# Designing a minibinder against a DUF3455 protein

The target is a DUF3455 domain-containing protein from Micromonosporaceae.

Target sequence: GGPPGGYTGASTPEAQLLGTGGRIHHFAGPSWQSVRDGSLVTATKVKDTPRTGTIPELLLQVNSHTGKGVLSKADYVSRLYTSGGVAPAGACAAGDKTSVPYQALYVFWDAPAA

Starting binder: YRPLTEDDFDELLALPPRPPSPALGDDDFLFFERNASAIERWARERGKRPAVPPAVVRGFLVYEAPPQ

Folding the sequences together gives this model.
């Protein structure tokens, strides 16, 4: 079976972000891609901050841009006002997978390096 | 526009209003709209710019138990 404390590994996102800038697909990498124009960024976590009862809030620095479009100027990504997403407690079998719903507000920042 | 530092992130996390997130559900648009507006005001005042307007997600995180 799995470890006694349940799921302890990294999570993989599968999400659609909605806003007035269009729909953005968020997936493994972590990666974000505009559905409208195909511009894509990947990022590396710089900081996490606990938020009681939810997954942490995050600051990430973009490390890759592909294509041209609305995400081409993004240099940082923040995940704010999170809810849900916490891995289930308890034991699990080796190799088990579970999908956990979450909500958040994402902001992509045009903020070139210092 | 200026770089987004860890101190800037700490300021973002301290912005009012800072209520607990709503429970997962369909009817949280007003909560996110208010918070997005506060973030955009903060950005204008500090010479920072979202590359796109803030975006709301309802999605999934997939967890996998270790193979052992």
């Amino acid at each position: 079976g799995g470890p006694p404390g349940g799921y302890t590994g990294a999570s993989t996102p599968e999400a659609q972000l909605l806003g007035t800038g269009g729909r953005i697909h968020h997936f493994a990498g972590p990666s974000w891609q505009s559905v409208r124009d195909g511009s894509l960024v990947t990022a590396t976590k710089v900081k996490d901050t606990p938020r009681t009862g939810t997954i942490p809030e995050l600051l990430l620095q973009v490390n890759s841009h592909t294509g041209k479009g609305v995400l081409s100027k993004a240099d940082y990504v923040s995940r704010l006002y999170t809810s849900g997403g916490v891995a289930p407690a308890g034991a699990c079998a080796a190799g088990d997978k579970t999908s956990v719903p979450y909500q958040a507000l994402y902001v992509f920042w045009d903020a070139p390096a210092a | 526009y200026r770089p987004l530092t860890e101190d800037d992130f700490d300021e973002l996390l301290a912005l009012p209003p800072r209520p607990p997130s709503p429970a997962l559900g369909d009817d949280d648009f007003l909560f996110f709209e208010r918070n997005a507006s506060a973030i955009e005001r903060w950005a204008r005042e500090r010479g920072k710019r979202p590359a796109v307007p803030p975006a709301v997600v309802r999605g999934f995180l997939v967890y996998e138990a270790p193979p052992q």

All structures and binding effects here come from computation rather than measurement.

## The binder's strand and loops

Q: In round 1, would the R-terminal charge and other changes of Y1R/P50L/V62T make the starting binder bind weaker, or stronger?

A: Stronger, by prediction, so this becomes the running best. Binder Arg1 forms a salt bridge with target Asp110, which tyrosine only grazed. Binder Thr62 adds a hydrogen bond to target Ser99, while Leu50 inherits proline's packing against target Val107 and Trp109. The new polar contacts may help, but no mutation is tested alone.

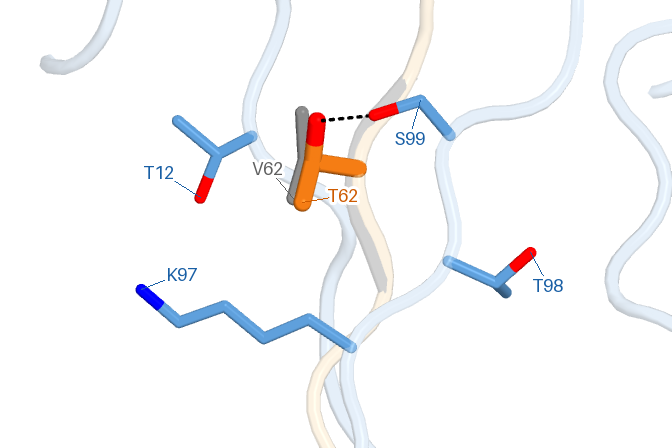
V62T beside target Thr12 and Ser99, with the old side chain gray, the new one orange and target residues blue. Throughout, dashed lines are the polar contacts of just the one model drawn; the description keeps to bonds found in a majority of the models.

Q: For round 2, I'd welcome your opinion: does S21P/T62V push affinity up or down?

A: Neither direction, the prediction says, and the running best stays. Binder Pro21 trades serine's hydrogen bonds for packing against target Arg51. Val62 loses the bond to target Ser99, suggesting that this bond is dispensable.

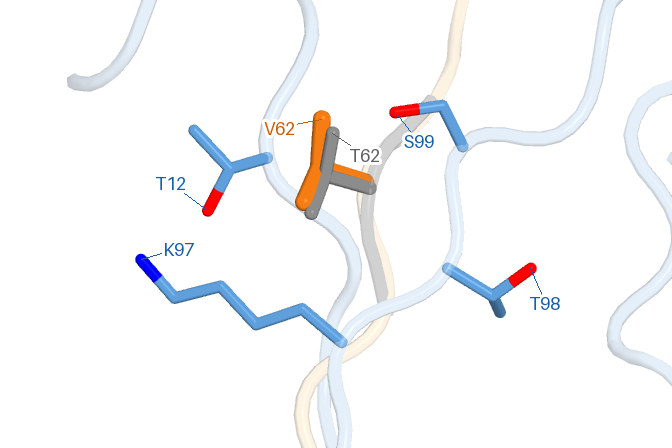
T62V near target Thr12, Lys97 and Ser99.

## The helices and neighboring loops

Q: What is the net effect on binding when round 3 introduces F9L/R18K/A36E?

A: A predicted net loss, so we drop them. Binder Phe9 spreads across target Lys47, Glu57, Leu58, Leu59, Ser78 and Leu80, whereas leucine retains only Lys47 and Leu59. Binder Lys18 loses most of arginine's contact with target Tyr81, and Glu36 finds no lasting partner. Reduced packing is a plausible cause.

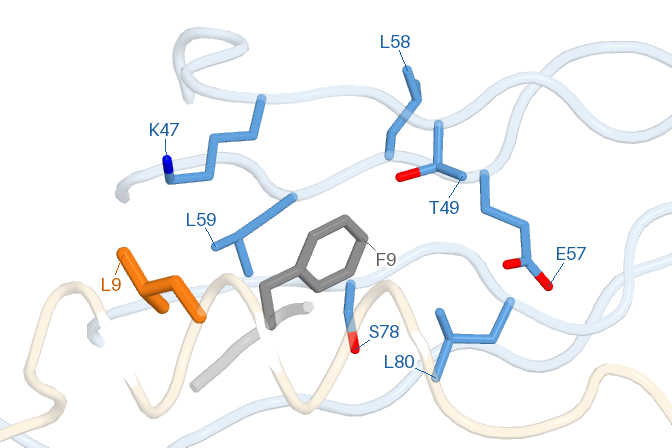
F9L among target Lys47, Glu57, Leu59 and Leu80.

Q: If P3Q/F9Y/Q68Y were made in round 4, would you call the result a stronger or weaker binder?

A: Neither; predicted binding is comparable, and nothing is kept. Binder Tyr9 packs less widely than phenylalanine but hydrogen-bonds to the backbone of target Leu58, which may compensate. Binder Gln3 rests against the target's tail, and Tyr68 makes only glancing contact.

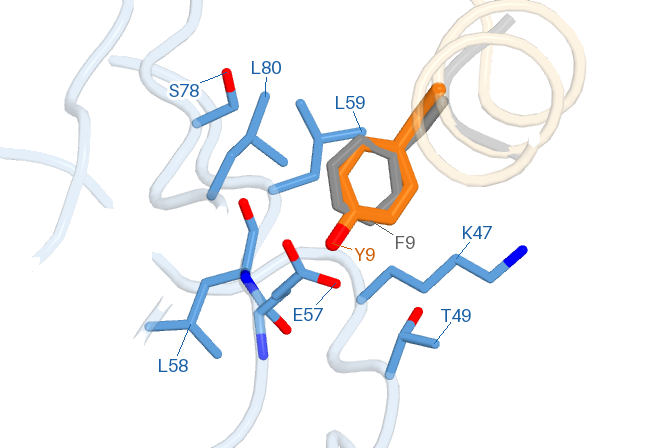
F9Y beside target Lys47, Leu58 and Leu59.

Q: Would F31I/P54F, in round 5, likely compromise the binder's hold?

A: Yes, the modelled hold weakens, and both are discarded. Binder Ile31 loses phenylalanine's contact with target Tyr81. Binder Pro54 sits against target Leu105 and Val107, whereas phenylalanine merely brushes that area, perhaps because it fits less well than the compact proline.

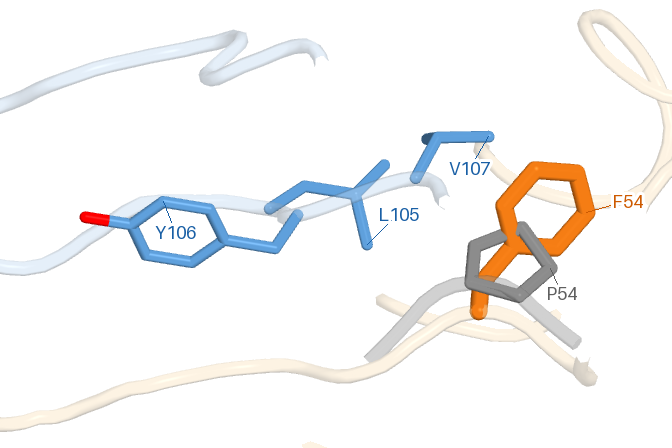
P54F near target Leu105, Tyr106 and Val107.

Q: In round 6, would F32L/L50Q/P53R bind weaker than the running best, or stronger?

A: Weaker, by prediction, so we leave it. Binder Leu32 exchanges target Leu105 for Tyr81, and binder Arg53 reaches target Thr20. Binder Gln50 still meets target Val107 and Trp109, though a polar amide may suit them less than leucine does. The contacts show no clear culprit.

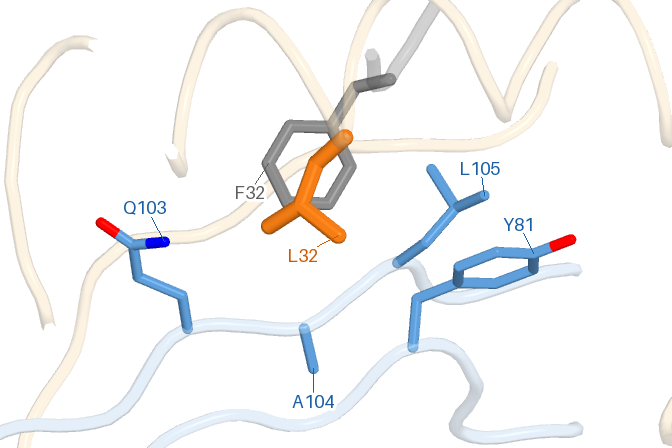
F32L among target Tyr81, Gln103, Ala104 and Leu105.

Q: Your opinion on round 7, please: does A23N/L24H/F32I move affinity up or down?

A: Neither way in the prediction, and the running best stands. Binder His24 gives up leucine's packing around target Pro101 and Tyr102. Binder Asn23 has no stable partner, and Ile32 only skims target Gln103 and Leu105. The contacts do not explain why these losses are tolerated.

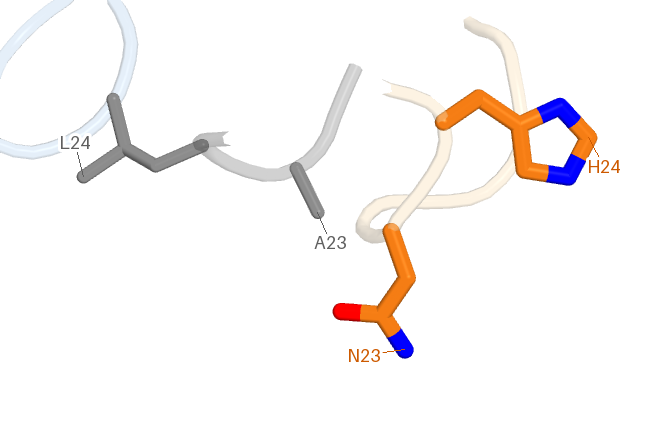
L24H and A23N, with the old binder overlaid on the new pose and no target residue near enough to draw.

## Along the paired strand

Q: What net effect on binding comes from V57A/L61H in round 8?

A: A computed net gain, and both carry forward. Binder His61 keeps most of leucine's packing, including target Pro13, Ile55 and Tyr102, while its polar ring adds a hydrogen bond to target Ser11. Binder Ala57 packs less widely than valine, but neighboring Arg58 gains a backbone bond to target Gln16. Either mutation might help seat the strand.

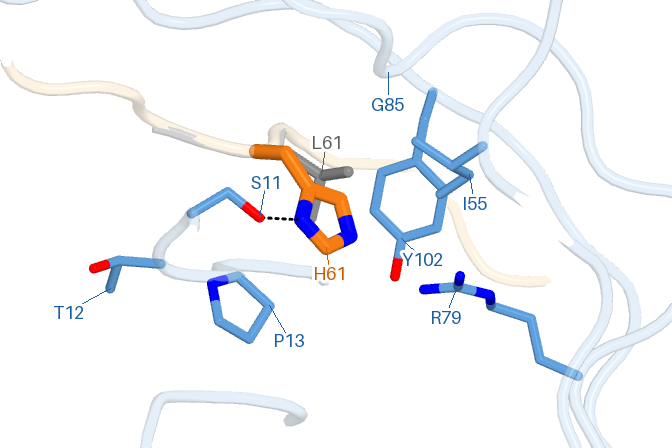
L61H among target Ser11, Pro13, Ile55 and Tyr102.

## Around target Tyr81 and Trp109

Q: With E6V/F32Y/N35A in round 9, would you call the binder stronger or weaker?

A: Stronger, as modelled, making this the running best. Binder Phe32 touched target Leu105; tyrosine also packs against target Tyr81, Gln103 and Ala104 and hydrogen-bonds to the Tyr81 backbone. Binder Ala35 surrenders asparagine's bond to that residue but stays against it, possibly making room for the new hydroxyl. Binder Val6 keeps contact with target Lys47. The credit belongs to the set.

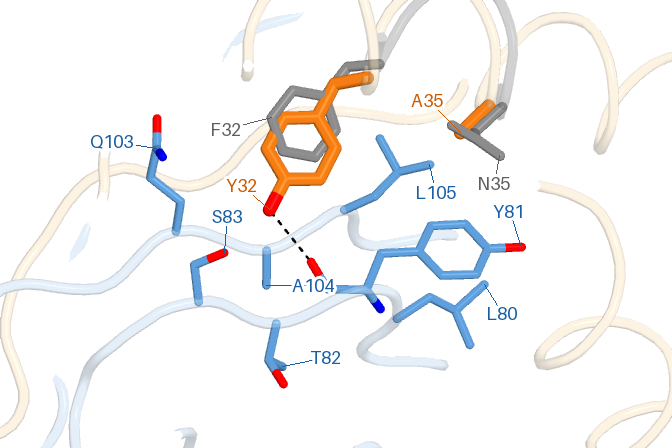
F32Y and N35A around target Tyr81, Gln103 and Leu105.

Q: Is P16L/P22S/A55M, in round 10, likely to compromise the hold?

A: Unlikely; the predicted hold stays the same, as does the running best. Binder Met55 extends beyond target Leu17 to Leu18 and Ile24, and binder Leu16 meets target Leu80 and Tyr81. However, binder Ser22 lacks a steady contact and Pro19 loses its backbone bond to target Arg51, so gains and losses may cancel.

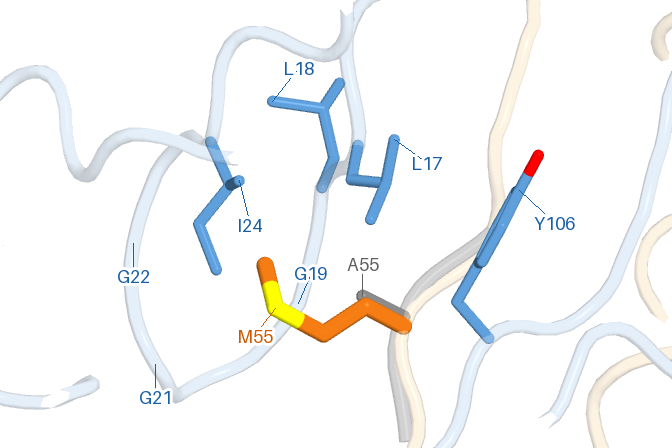
A55M beside target Leu17, Leu18 and Ile24.

Q: In round 11, would L12D/W42S/Y63I bind weaker than the running best, or stronger?

A: Weaker is the prediction, and we discard it. Binder Leu12 and Trp42 both cover target Trp109, and their small polar replacements let go. Binder Ile63 loses tyrosine's hydrogen bond to the backbone of target Gly85, along with packing against target Ser11 and Val86. Either site could account for the decline.

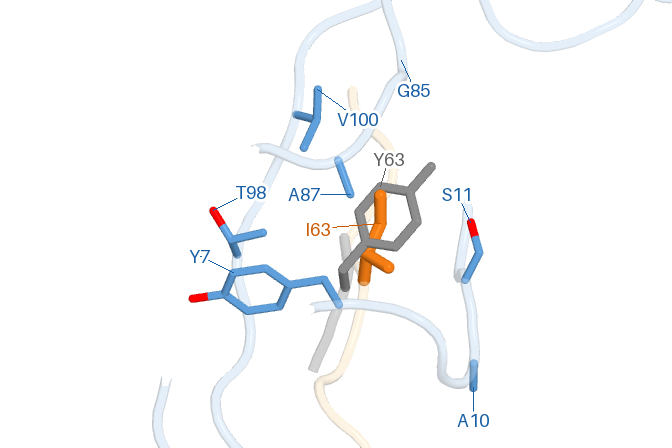
Y63I among target Tyr7, Gly85, Ala87 and Val100.

## The strand's flanks and the first helix

Q: I'd welcome your view on round 12: does V52L/V56I/E64D send affinity up or down?

A: Neither, as computed, so none is kept. Binder Leu52 retains target Phe108 but loses Val70. Binder Ile56 preserves the backbone bond to target Leu18, and Asp64 adds a salt bridge to target Lys97 without evident benefit to the set.

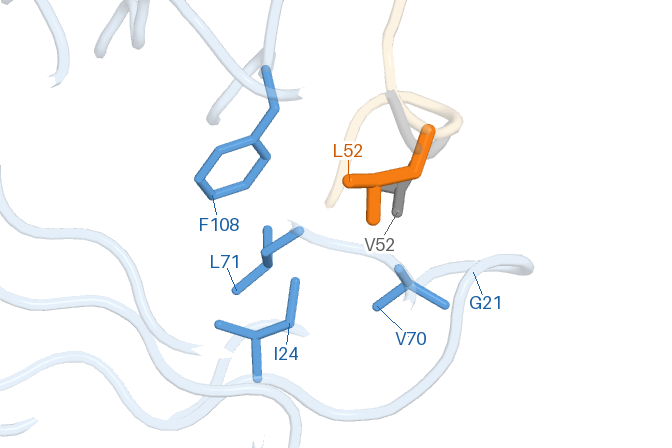
V52L near target Val70, Leu71 and Phe108.

Q: What is the net effect on binding of L12W/P19N/Q68F in round 13?

A: No net effect is predicted, and the running best remains. Binder Trp12 keeps target Trp109 and adds Leu59, Ser78 and Leu80. Binder Asn19 preserves the backbone bond to target Arg51, while Phe68 loosens contact with target Ala94. Wider packing need not improve a design.

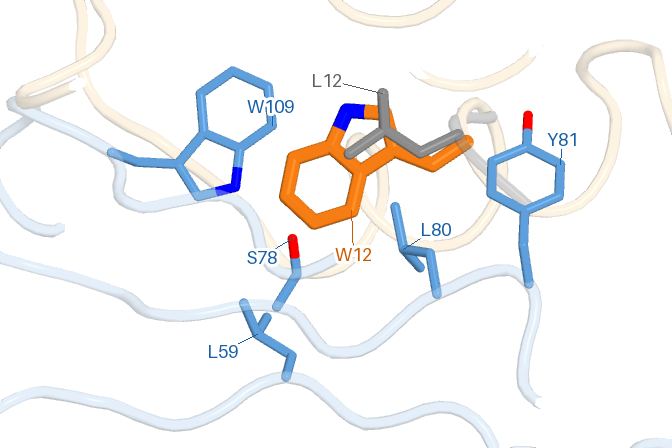
L12W among target Leu59, Ser78, Leu80 and Trp109.

Q: If round 14 makes R49Y/E64K/P67S, is the binder stronger or weaker?

A: Neither; it is expected to bind comparably, and is set aside. Binder Tyr49 keeps arginine's backbone bond to target Asp110, and Ser67 stays peripheral. Binder Lys64 still lies against target Lys97 despite the charge reversal. With round 12, this suggests that charge at position 64 matters little.

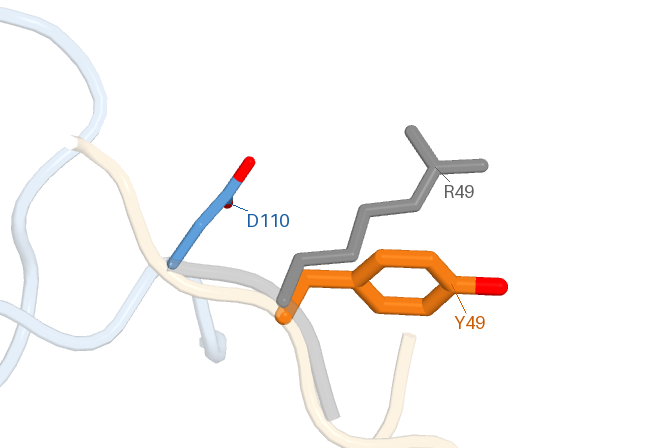
R49Y beside target Asp110.

## Near target Phe108 and along the strand

Q: Would V6W/A51Q/F60K likely compromise the hold in round 15?

A: Yes, according to the prediction, so none carries forward. Binder Gln51 adds a hydrogen bond to the backbone of target Val70, and Trp6 gains target Val46. But binder Lys60 loses phenylalanine's packing against target Val100 and Pro101, while binder Phe9 leaves target Lys47, Glu57 and Leu58. Those lost aromatic contacts may outweigh the additions.

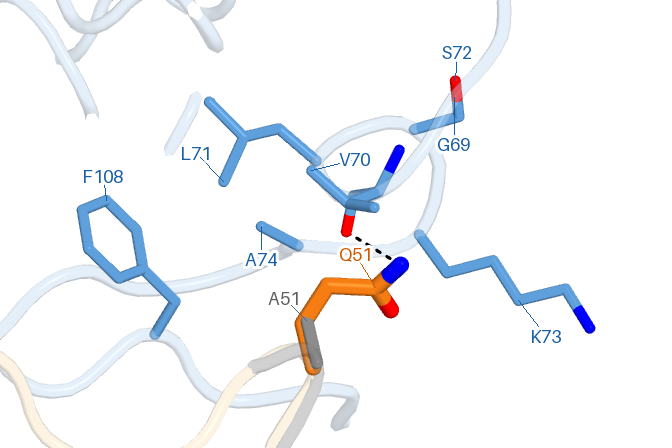
A51Q among target Val70, Lys73, Ala74 and Phe108.

Q: In round 16, would R1Q/A51D/T62V bind weaker, or stronger?

A: Weaker, as modelled, leaving the running best in place. Binder Gln1 loses the salt bridge to target Asp110. Binder Asp51 abandons alanine's packing and backbone bond with target Phe108 and brings a negative charge close to target Asp110. Since T62V was tolerated in round 2, the other mutations are likelier causes.

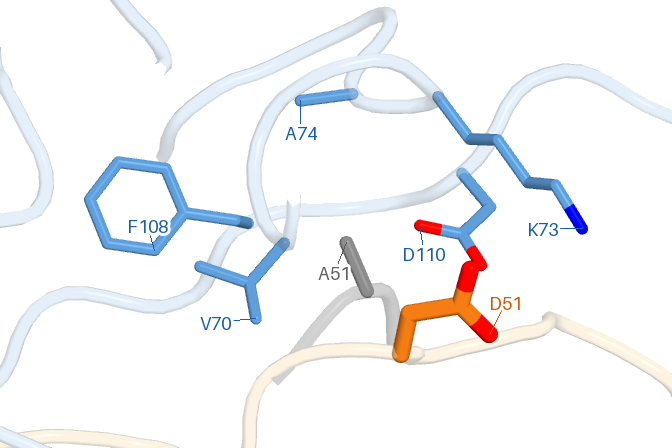
A51D near target Lys73, Phe108 and Asp110.

Q: What is your opinion of V52I/A55E in round 17: affinity up, or down?

A: Neither direction is predicted, so we keep neither. Binder Ile52 adds contact with target Gly21. Binder Glu55 packs more widely than alanine and hydrogen-bonds to the backbones of target Gly21 and Gly22. As with methionine, position 55 seems to accept a longer side chain without clear reward.

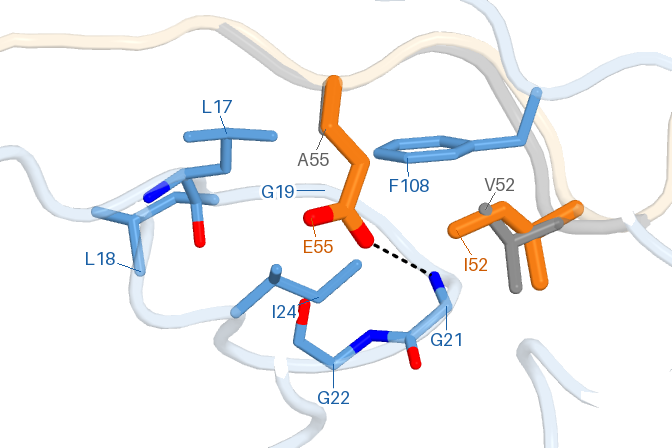
A55E and V52I near target Leu17, Gly21, Gly22 and Phe108.

Q: What is the net effect on binding when round 18 introduces L4Y/G59V/A65R?

A: A large predicted loss, and the set is rejected. Binder Tyr4 adds target Leu59, and Arg65 trades packing against target Tyr7 and Asp96 for contacts around target Cys92. Binder Val59 puts a side chain against target Ala15 and Tyr102 where glycine had none. Meanwhile, binder Arg58 and Pro66 lose their backbone bonds to target Gln16 and Gly95, respectively, suggesting that added bulk disturbs the strand's pairing.

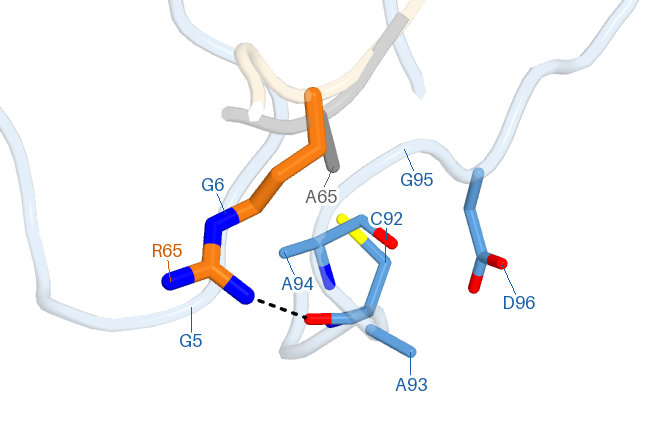
A65R among target Gly5, Cys92, Gly95 and Asp96.

## The whole interface

The best design overall comes from round 9. It carries Y1R/P50L/V62T, V57A/L61H and E6V/F32Y/N35A, and is predicted to bind far better than the start.

Final binder: RRPLTVDDFDELLALPPRPPSPALGDDDFLFYERAASAIERWARERGKRLAVPPAVARGFHTYEAPPQ

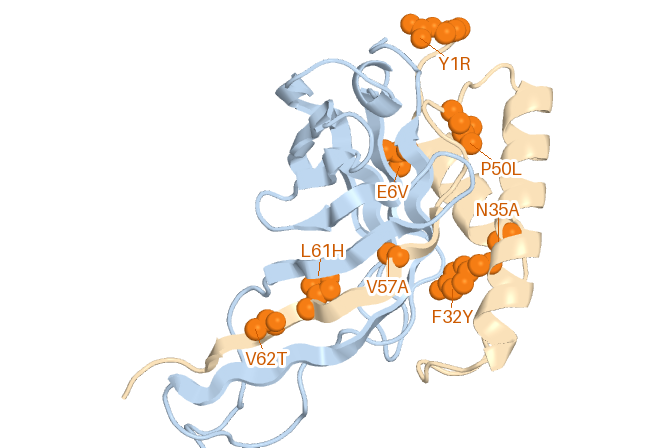
The final complex, with the target pale blue, the binder pale orange and side chains that differ from the start as orange spheres.

The predictions favor a binder strand, residues 55 to 65, whose backbone pairs with the target on both sides. It does best with small residues at Ala57, Gly59 and Ala65, aromatic packing from Phe60 and Tyr63, and His61 bonding to target Ser11.

On the binder's helices, they favor an aromatic ring at position 9, hydrophobic residues at 12 and 42 over target Trp109, and Tyr32 with Ala35 beside target Tyr81. In its loops, they favor Leu50, compact Ala51 and Pro54, and positive Arg1 near target Asp110. Binder positions 55, 64 and 68 appear tolerant.

The predictions argue against crowding the strand, uncovering target Trp109, or placing an acid at binder position 51. Because the mutations came in groups, each of these preferences remains an inference.